# Substitutions in an antibody Fv modelled against a DUF4258 domain-containing protein

The target, a DUF4258 domain-containing protein: MAVLKKIHEFGKRNRIEFTHHARLRMYKRGISAEDIRECLLKGRIVESHPNDRPYPSYLLFLEDKYLYTVCAVAETKIYIITAYYP

The starting Fv, numbered sequentially along each chain: VH: QVHLVQSGAEVKEPGSSVTVSCKASGGSLSNLTISWVRQAPGQGLEWMGGILLSSGIATSAQRFQGRVTFTADESTTTVYMDLSSLRSDDTAVYYCARDGEILVSGGYPVNSRYFDSWGQGTLVTVSS VL: EIVMTQSPATLSLSSGERATLSCRASRSVRRALAWYQQKPGQAPRLLIYDASKLATGFSARFAGSGSGTEFTLTISSLQSEDSAIYYCQQYVNPFSVTFGQGTKVEIK

All structures and binding outcomes described here came from computation, and none was measured.

## Round 1: VH S105I

VH S105I, in CDR-H3, made predicted binding far weaker. The serine had hydrogen-bonded to target R25 and T82 and nestled against both. Isoleucine has no hydroxyl and adds branched bulk, which may not fit there, although the variant could not be placed reliably enough to tell.

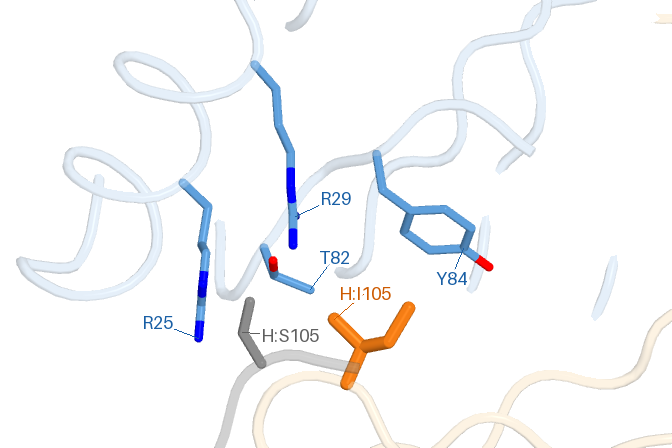
VH S105I beside target R25 and T82, with the old side chain gray, the new one orange and target residues blue. Each close-up shows one of several predicted models, with close polar atoms joined by dashes; only those that persist from model to model count as bonds in the text.

## Round 2: VH V104M and VL F95Y

With VH V104M and VL F95Y together, the modelled interaction got much weaker. The CDR-H3 valine had rested against target Y84, and the CDR-L3 phenylalanine against target R44, V46 and F61. Both side chains grew, and no dependable binding geometry emerged. Either could have been responsible.

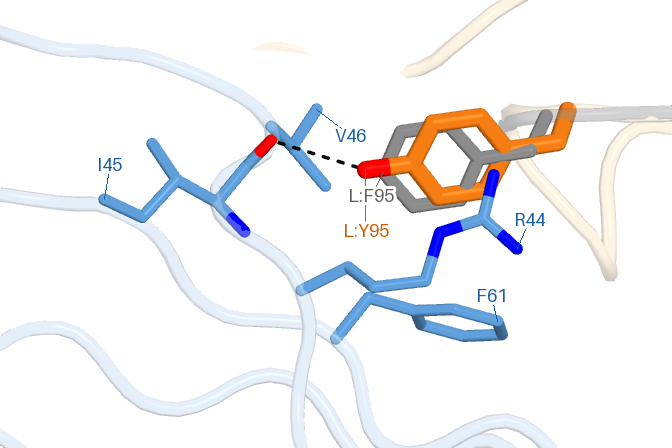
VL F95Y with target R44, I45, V46 and F61.

## Round 3: VL V92I

VL V92I was predicted to bind worse. This CDR-L3 position touched target Y66 and P86 before and after, but nearby VL R30 lost its contact with Y66. The extra carbon may have crowded a spot that valine already filled.

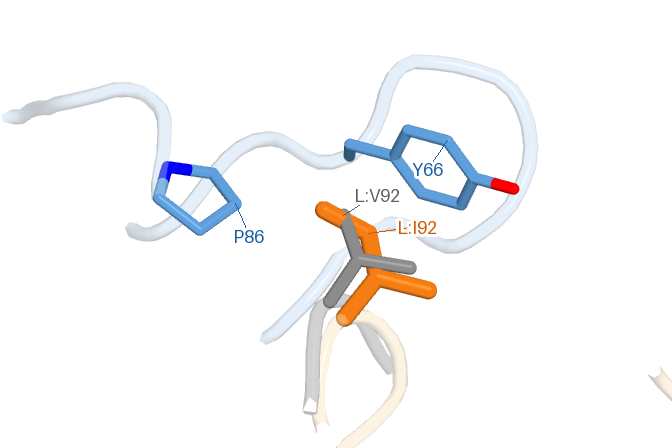
VL V92I with target Y66 and P86.

## Round 4: VL R27T

VL R27T left predicted binding essentially unchanged. At this CDR-L1 position, arginine and threonine alike only grazed target Y66, so the charge apparently mattered little. VL N93 gained some packing against target E63, but the starting design remained the parent.

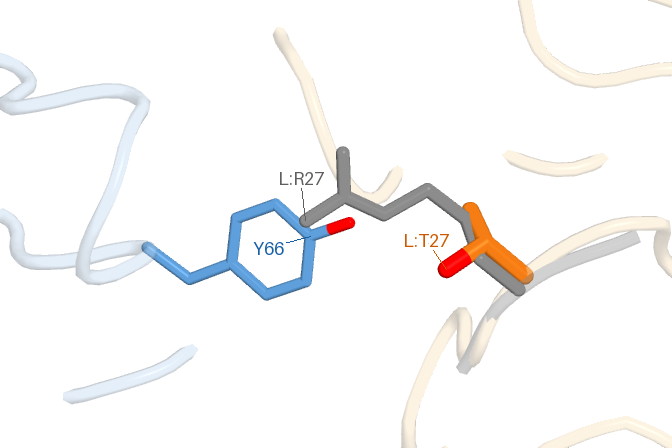
VL R27T with target Y66.

## Round 5: VH Y108Q

VH Y108Q was computed to be unfavorable. The CDR-H3 tyrosine had hydrogen-bonded to target D52 and S57 while lying against S57 and V70. Glutamine traded all of this for a hydrogen bond to target H49, and VH I102 picked up contact with target Y84. The shorter side chain probably could not span the polar and nonpolar parts of the site.

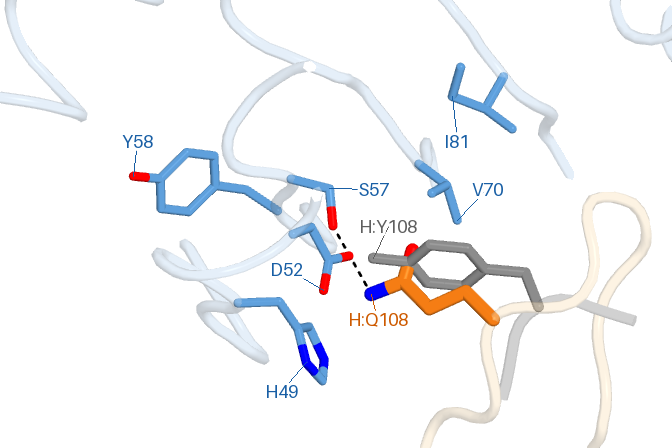
VH Y108Q with target H49, D52, S57 and V70.

## Round 6: VL F95M

Predicted binding fell sharply with VL F95M, and the model found no convincing placement for the Fv. Methionine is hydrophobic but flexible, and it presumably could not reproduce the flat face that phenylalanine presented to target R44, V46 and F61.

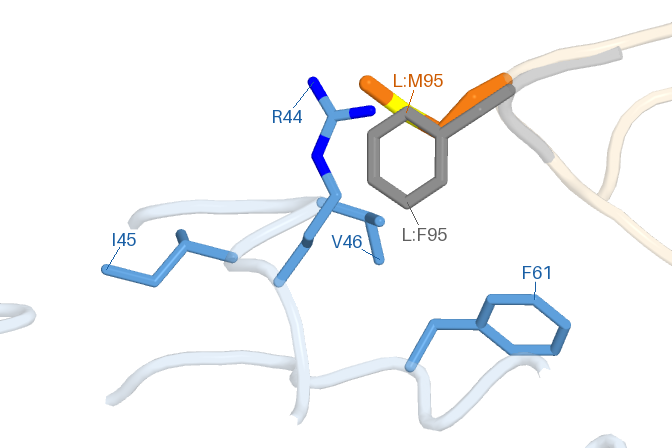
VL F95M with target R44, V46 and F61.

## Round 7: VL F95N

VL F95N was predicted to bind far worse, again with an uncertain complex. A small polar amide is a poor match for target V46 and F61. Taken with methionine, this suggested that the site needed the ring's shape as well as its hydrophobicity.

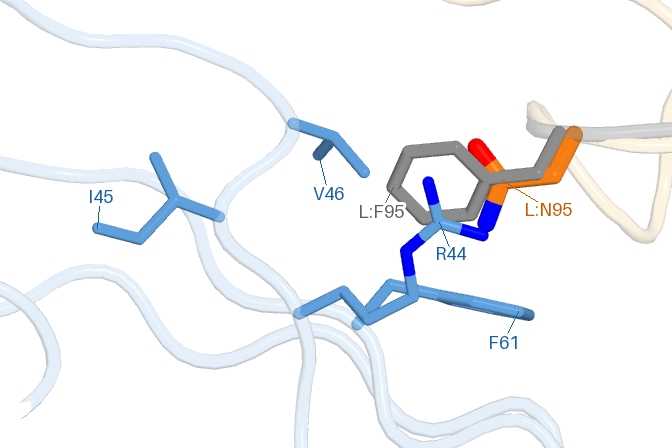
VL F95N with target R44, V46 and F61.

## Round 8: VL N93Y

VL N93Y greatly weakened the modelled interaction. The CDR-L3 asparagine had sat against target F61 and hydrogen-bonded to target E63. Tyrosine's polar group lies much farther from the backbone, so a misfit is plausible, but there was no trustworthy structure to confirm it.

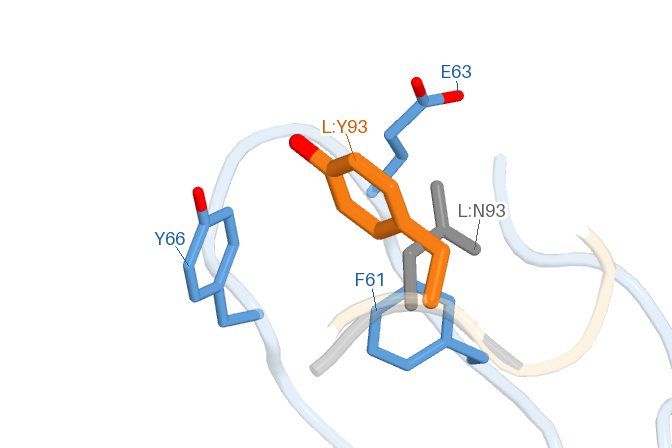
VL N93Y with target F61, E63 and Y66.

## Round 9: VL N93W and VL F95M

The pairing of VL N93W with VL F95M was computed to be strongly unfavorable, and the Fv's position was left unresolved. It replaced both the amide that bonded to target E63 and the ring against target V46 and F61. F95M had been very damaging alone, so tryptophan could not be judged separately.

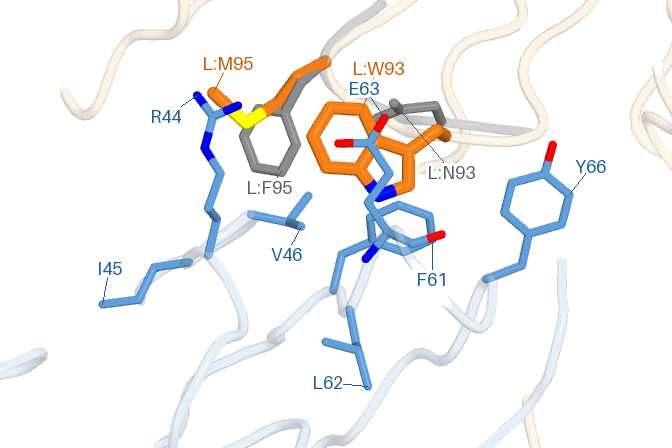
VL N93W and F95M, overlaid on the parent's pose, with target R44, V46, F61 and E63.

## Round 10: VH I57L

VH I57L, in CDR-H2, was predicted to bind better and became the new parent. Isoleucine had only brushed target S48, whereas leucine settled against target E47. Moving the branch one carbon outward probably let it reach the nonpolar stem of that glutamate. Elsewhere, VL A32 gained contact with target P86, and VL N93 with target E63.

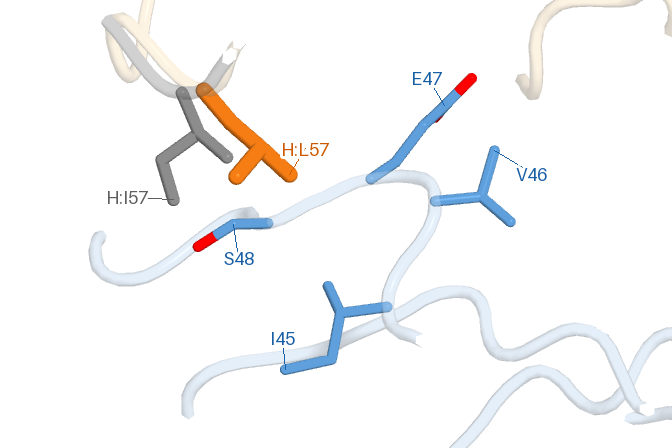
VH I57L with target E47 and S48.

## Round 11: VH N111P and VL N93V

On the new parent, VH N111P with VL N93V gave far weaker predicted binding. VH N111, in CDR-H3, had hydrogen-bonded to target E47 through both backbone and side chain, and VL N93 had bonded to target E63. Proline and valine still touched those glutamates, but the hydrogen bonds vanished, the Fv shifted and VL A32 left target P86. Nonpolar contact apparently could not replace the bonds, though the two losses could not be weighed separately.

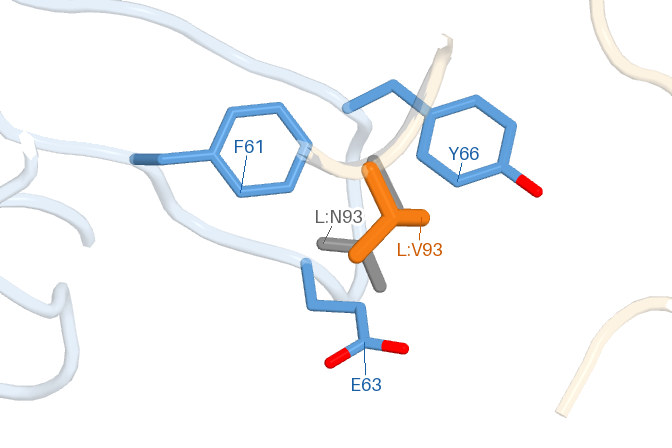
VL N93V with target F61, E63 and Y66.

## Round 12: VL R30V

The modelled interaction got weaker with VL R30V. This CDR-L1 arginine had lain along target Y66 and Y85 and hydrogen-bonded to the backbone of target P86. Valine kept only Y66, probably for lack of reach and a polar tip. The two VL contacts gained in round 10 also disappeared.

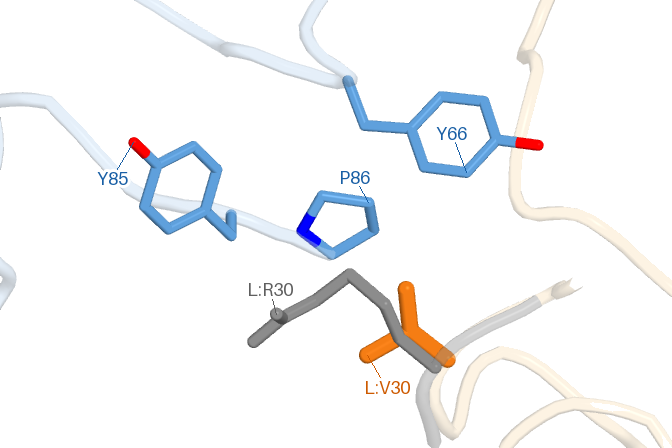
VL R30V with target Y66, Y85 and P86.

## Round 13: VH S55L and VH S105L

VH S55L combined with VH S105L was predicted to bind much worse, and no credible complex formed. VH S55, in CDR-H2, had skimmed target S48 and P50. VH S105 had been close against target H21 and T82, hydrogen-bonding to the latter. Crowding at position 105 would fit round 1, but S55L may also have contributed.

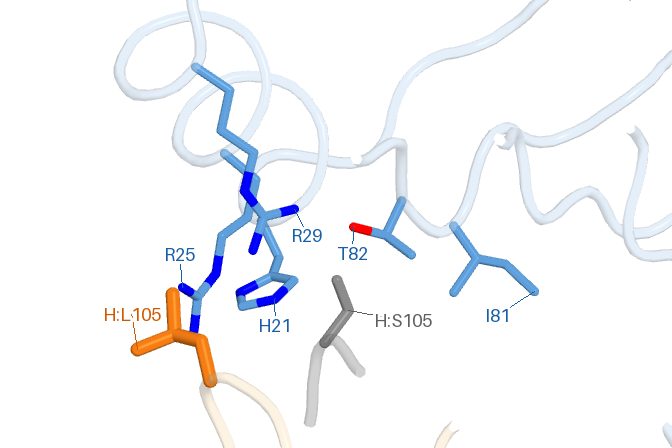
VH S105L, overlaid on the parent's pose, with target H21, R25 and T82.

## Round 14: VH L52M and VH G106P

VH L52M with VH G106P made predicted binding stronger, and both were carried into the next parent. In CDR-H2, leucine had hovered near target E47, S48 and H49, while the longer methionine made firm contact with E47. In CDR-H3, proline lightly touched target H21 and R25, where glycine had grazed only H21, and it may have stiffened the loop. The gain belonged to the pair, and came despite VH S105 losing its hydrogen bond to target T82.

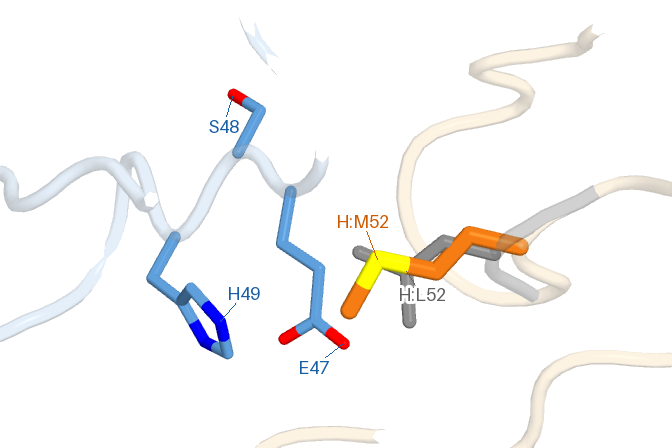
VH L52M with target E47, S48 and H49.

## Round 15: VH S112T and VL R31K

VH S112T and VL R31K together were computed to be about neutral and were not kept. Neither serine nor threonine at the CDR-H3 position engaged the target consistently. In CDR-L1, lysine gave up only arginine's glancing contact with target P86, so little was apparently at stake.

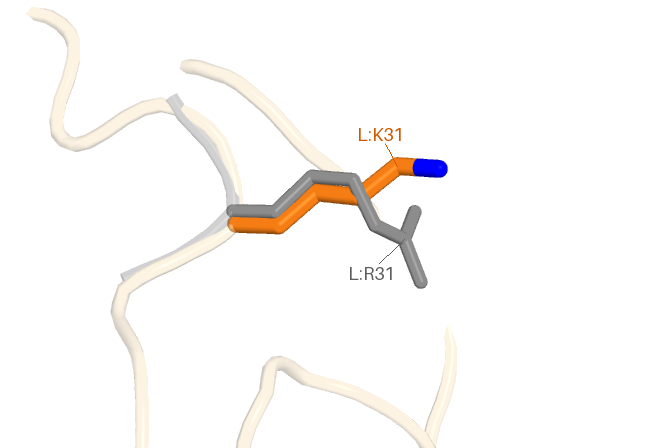
VL R31K, with no target residue near enough to draw.

## Round 16: VH Y108R

VH Y108R was predicted to bind about as well as the parent, which kept its tyrosine. Arginine preserved the hydrogen bond to target S57 and the packing against target V70 and I81. It lost packing against S57 but formed a salt bridge with target D52, for no net gain. Unlike glutamine, it seemed long enough to cover the nonpolar patch and still bond to S57.

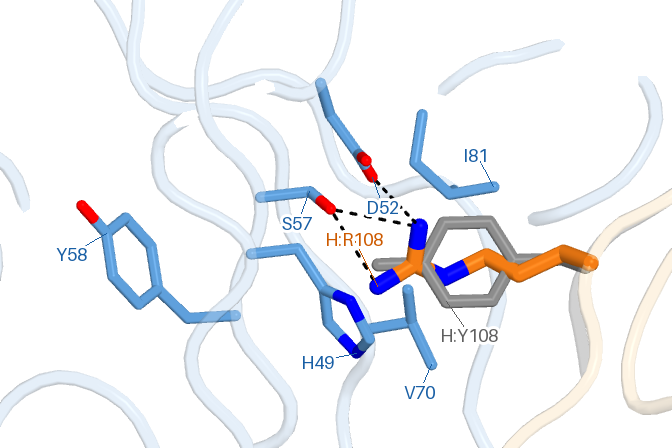
VH Y108R with target D52, S57, V70 and I81.

## Round 17: VL R27L and VL N93H

With VL R27L and VL N93H, predicted binding was far weaker. The Fv moved, neither new residue held the target, and VL S28 lost its backbone hydrogen bond to target Y66. The earlier results at these positions make the loss of asparagine's grip on target F61 and E63 the likelier cause, though histidine was not tested alone.

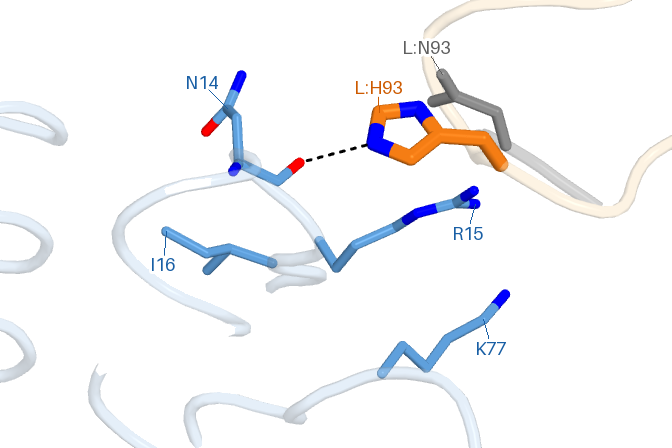
VL N93H, with the parent overlaid on the new pose, near target N14, R15, I16 and K77.

## Round 18: VH I102V and VL P94V

VH I102V with VL P94V was computed to be highly unfavorable. The CDR-H3 position lost its faint contact with target Y84. The CDR-L3 proline had fitted against target V46, F61 and Y68, but in the displaced Fv, valine merely grazed target E17. VL S28 and R30 lost their hydrogen bonds, and VL N93 left target F61. Proline may have set the loop's shape, although its substitution was not isolated.

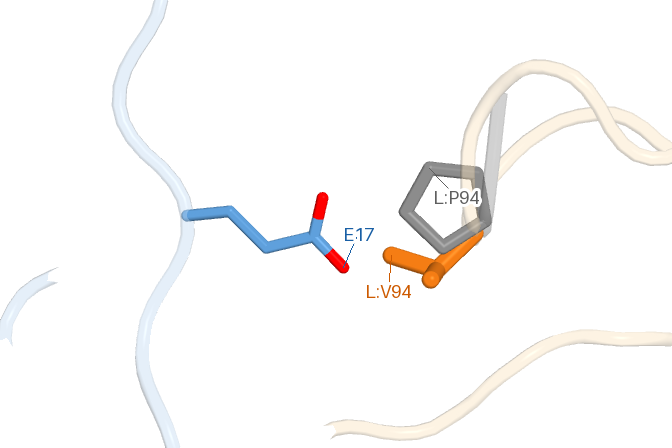
VL P94V, with the parent overlaid on the new pose, near target E17.

## What the predictions favor for this target

The best design was the round 14 parent, carrying VH L52M, I57L and G106P. Its interface was modelled with confidence, and it was predicted to bind far better than the start.

Its sequence: VH: QVHLVQSGAEVKEPGSSVTVSCKASGGSLSNLTISWVRQAPGQGLEWMGGIMLSSGLATSAQRFQGRVTFTADESTTTVYMDLSSLRSDDTAVYYCARDGEILVSPGYPVNSRYFDSWGQGTLVTVSS VL: EIVMTQSPATLSLSSGERATLSCRASRSVRRALAWYQQKPGQAPRLLIYDASKLATGFSARFAGSGSGTEFTLTISSLQSEDSAIYYCQQYVNPFSVTFGQGTKVEIK

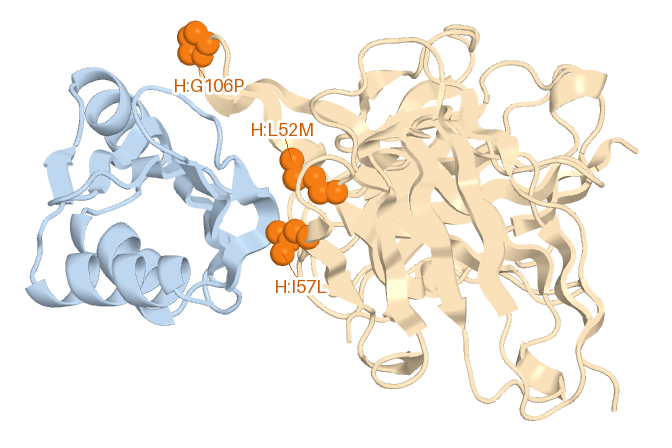
The final complex, with the target pale blue, the Fv pale orange and the side chains that differ from the start as orange spheres.

The predictions favored leaving CDR-L3 intact over target V46, F61, E63 and Y66. That meant phenylalanine at VL 95, a compact hydrogen-bonding amide at VL 93, valine at VL 92 and probably proline at VL 94. Alongside it, the long VL R30 reached target Y85 and the P86 backbone, while the VL S28 backbone bonded to target Y66.

In CDR-H3, they favored a small residue at VH 105 beside target T82, and a long side chain with a polar tip, tyrosine or arginine, at VH 108 across target S57, V70 and I81. VH V104 against target Y84 and VH N111 bonded to target E47 also seemed worth keeping, though each was changed only in a pair.

Both predicted gains added hydrophobic contact from CDR-H2 to the target strand at E47, through leucine at VH 57 and then methionine at VH 52, the latter together with proline at VH 106. Peripheral changes made little difference. The predictions argued against adding bulk at VH 105, VL 92 or VL 93, removing the ring at VL 95, and shortening VH 108 or VL 30.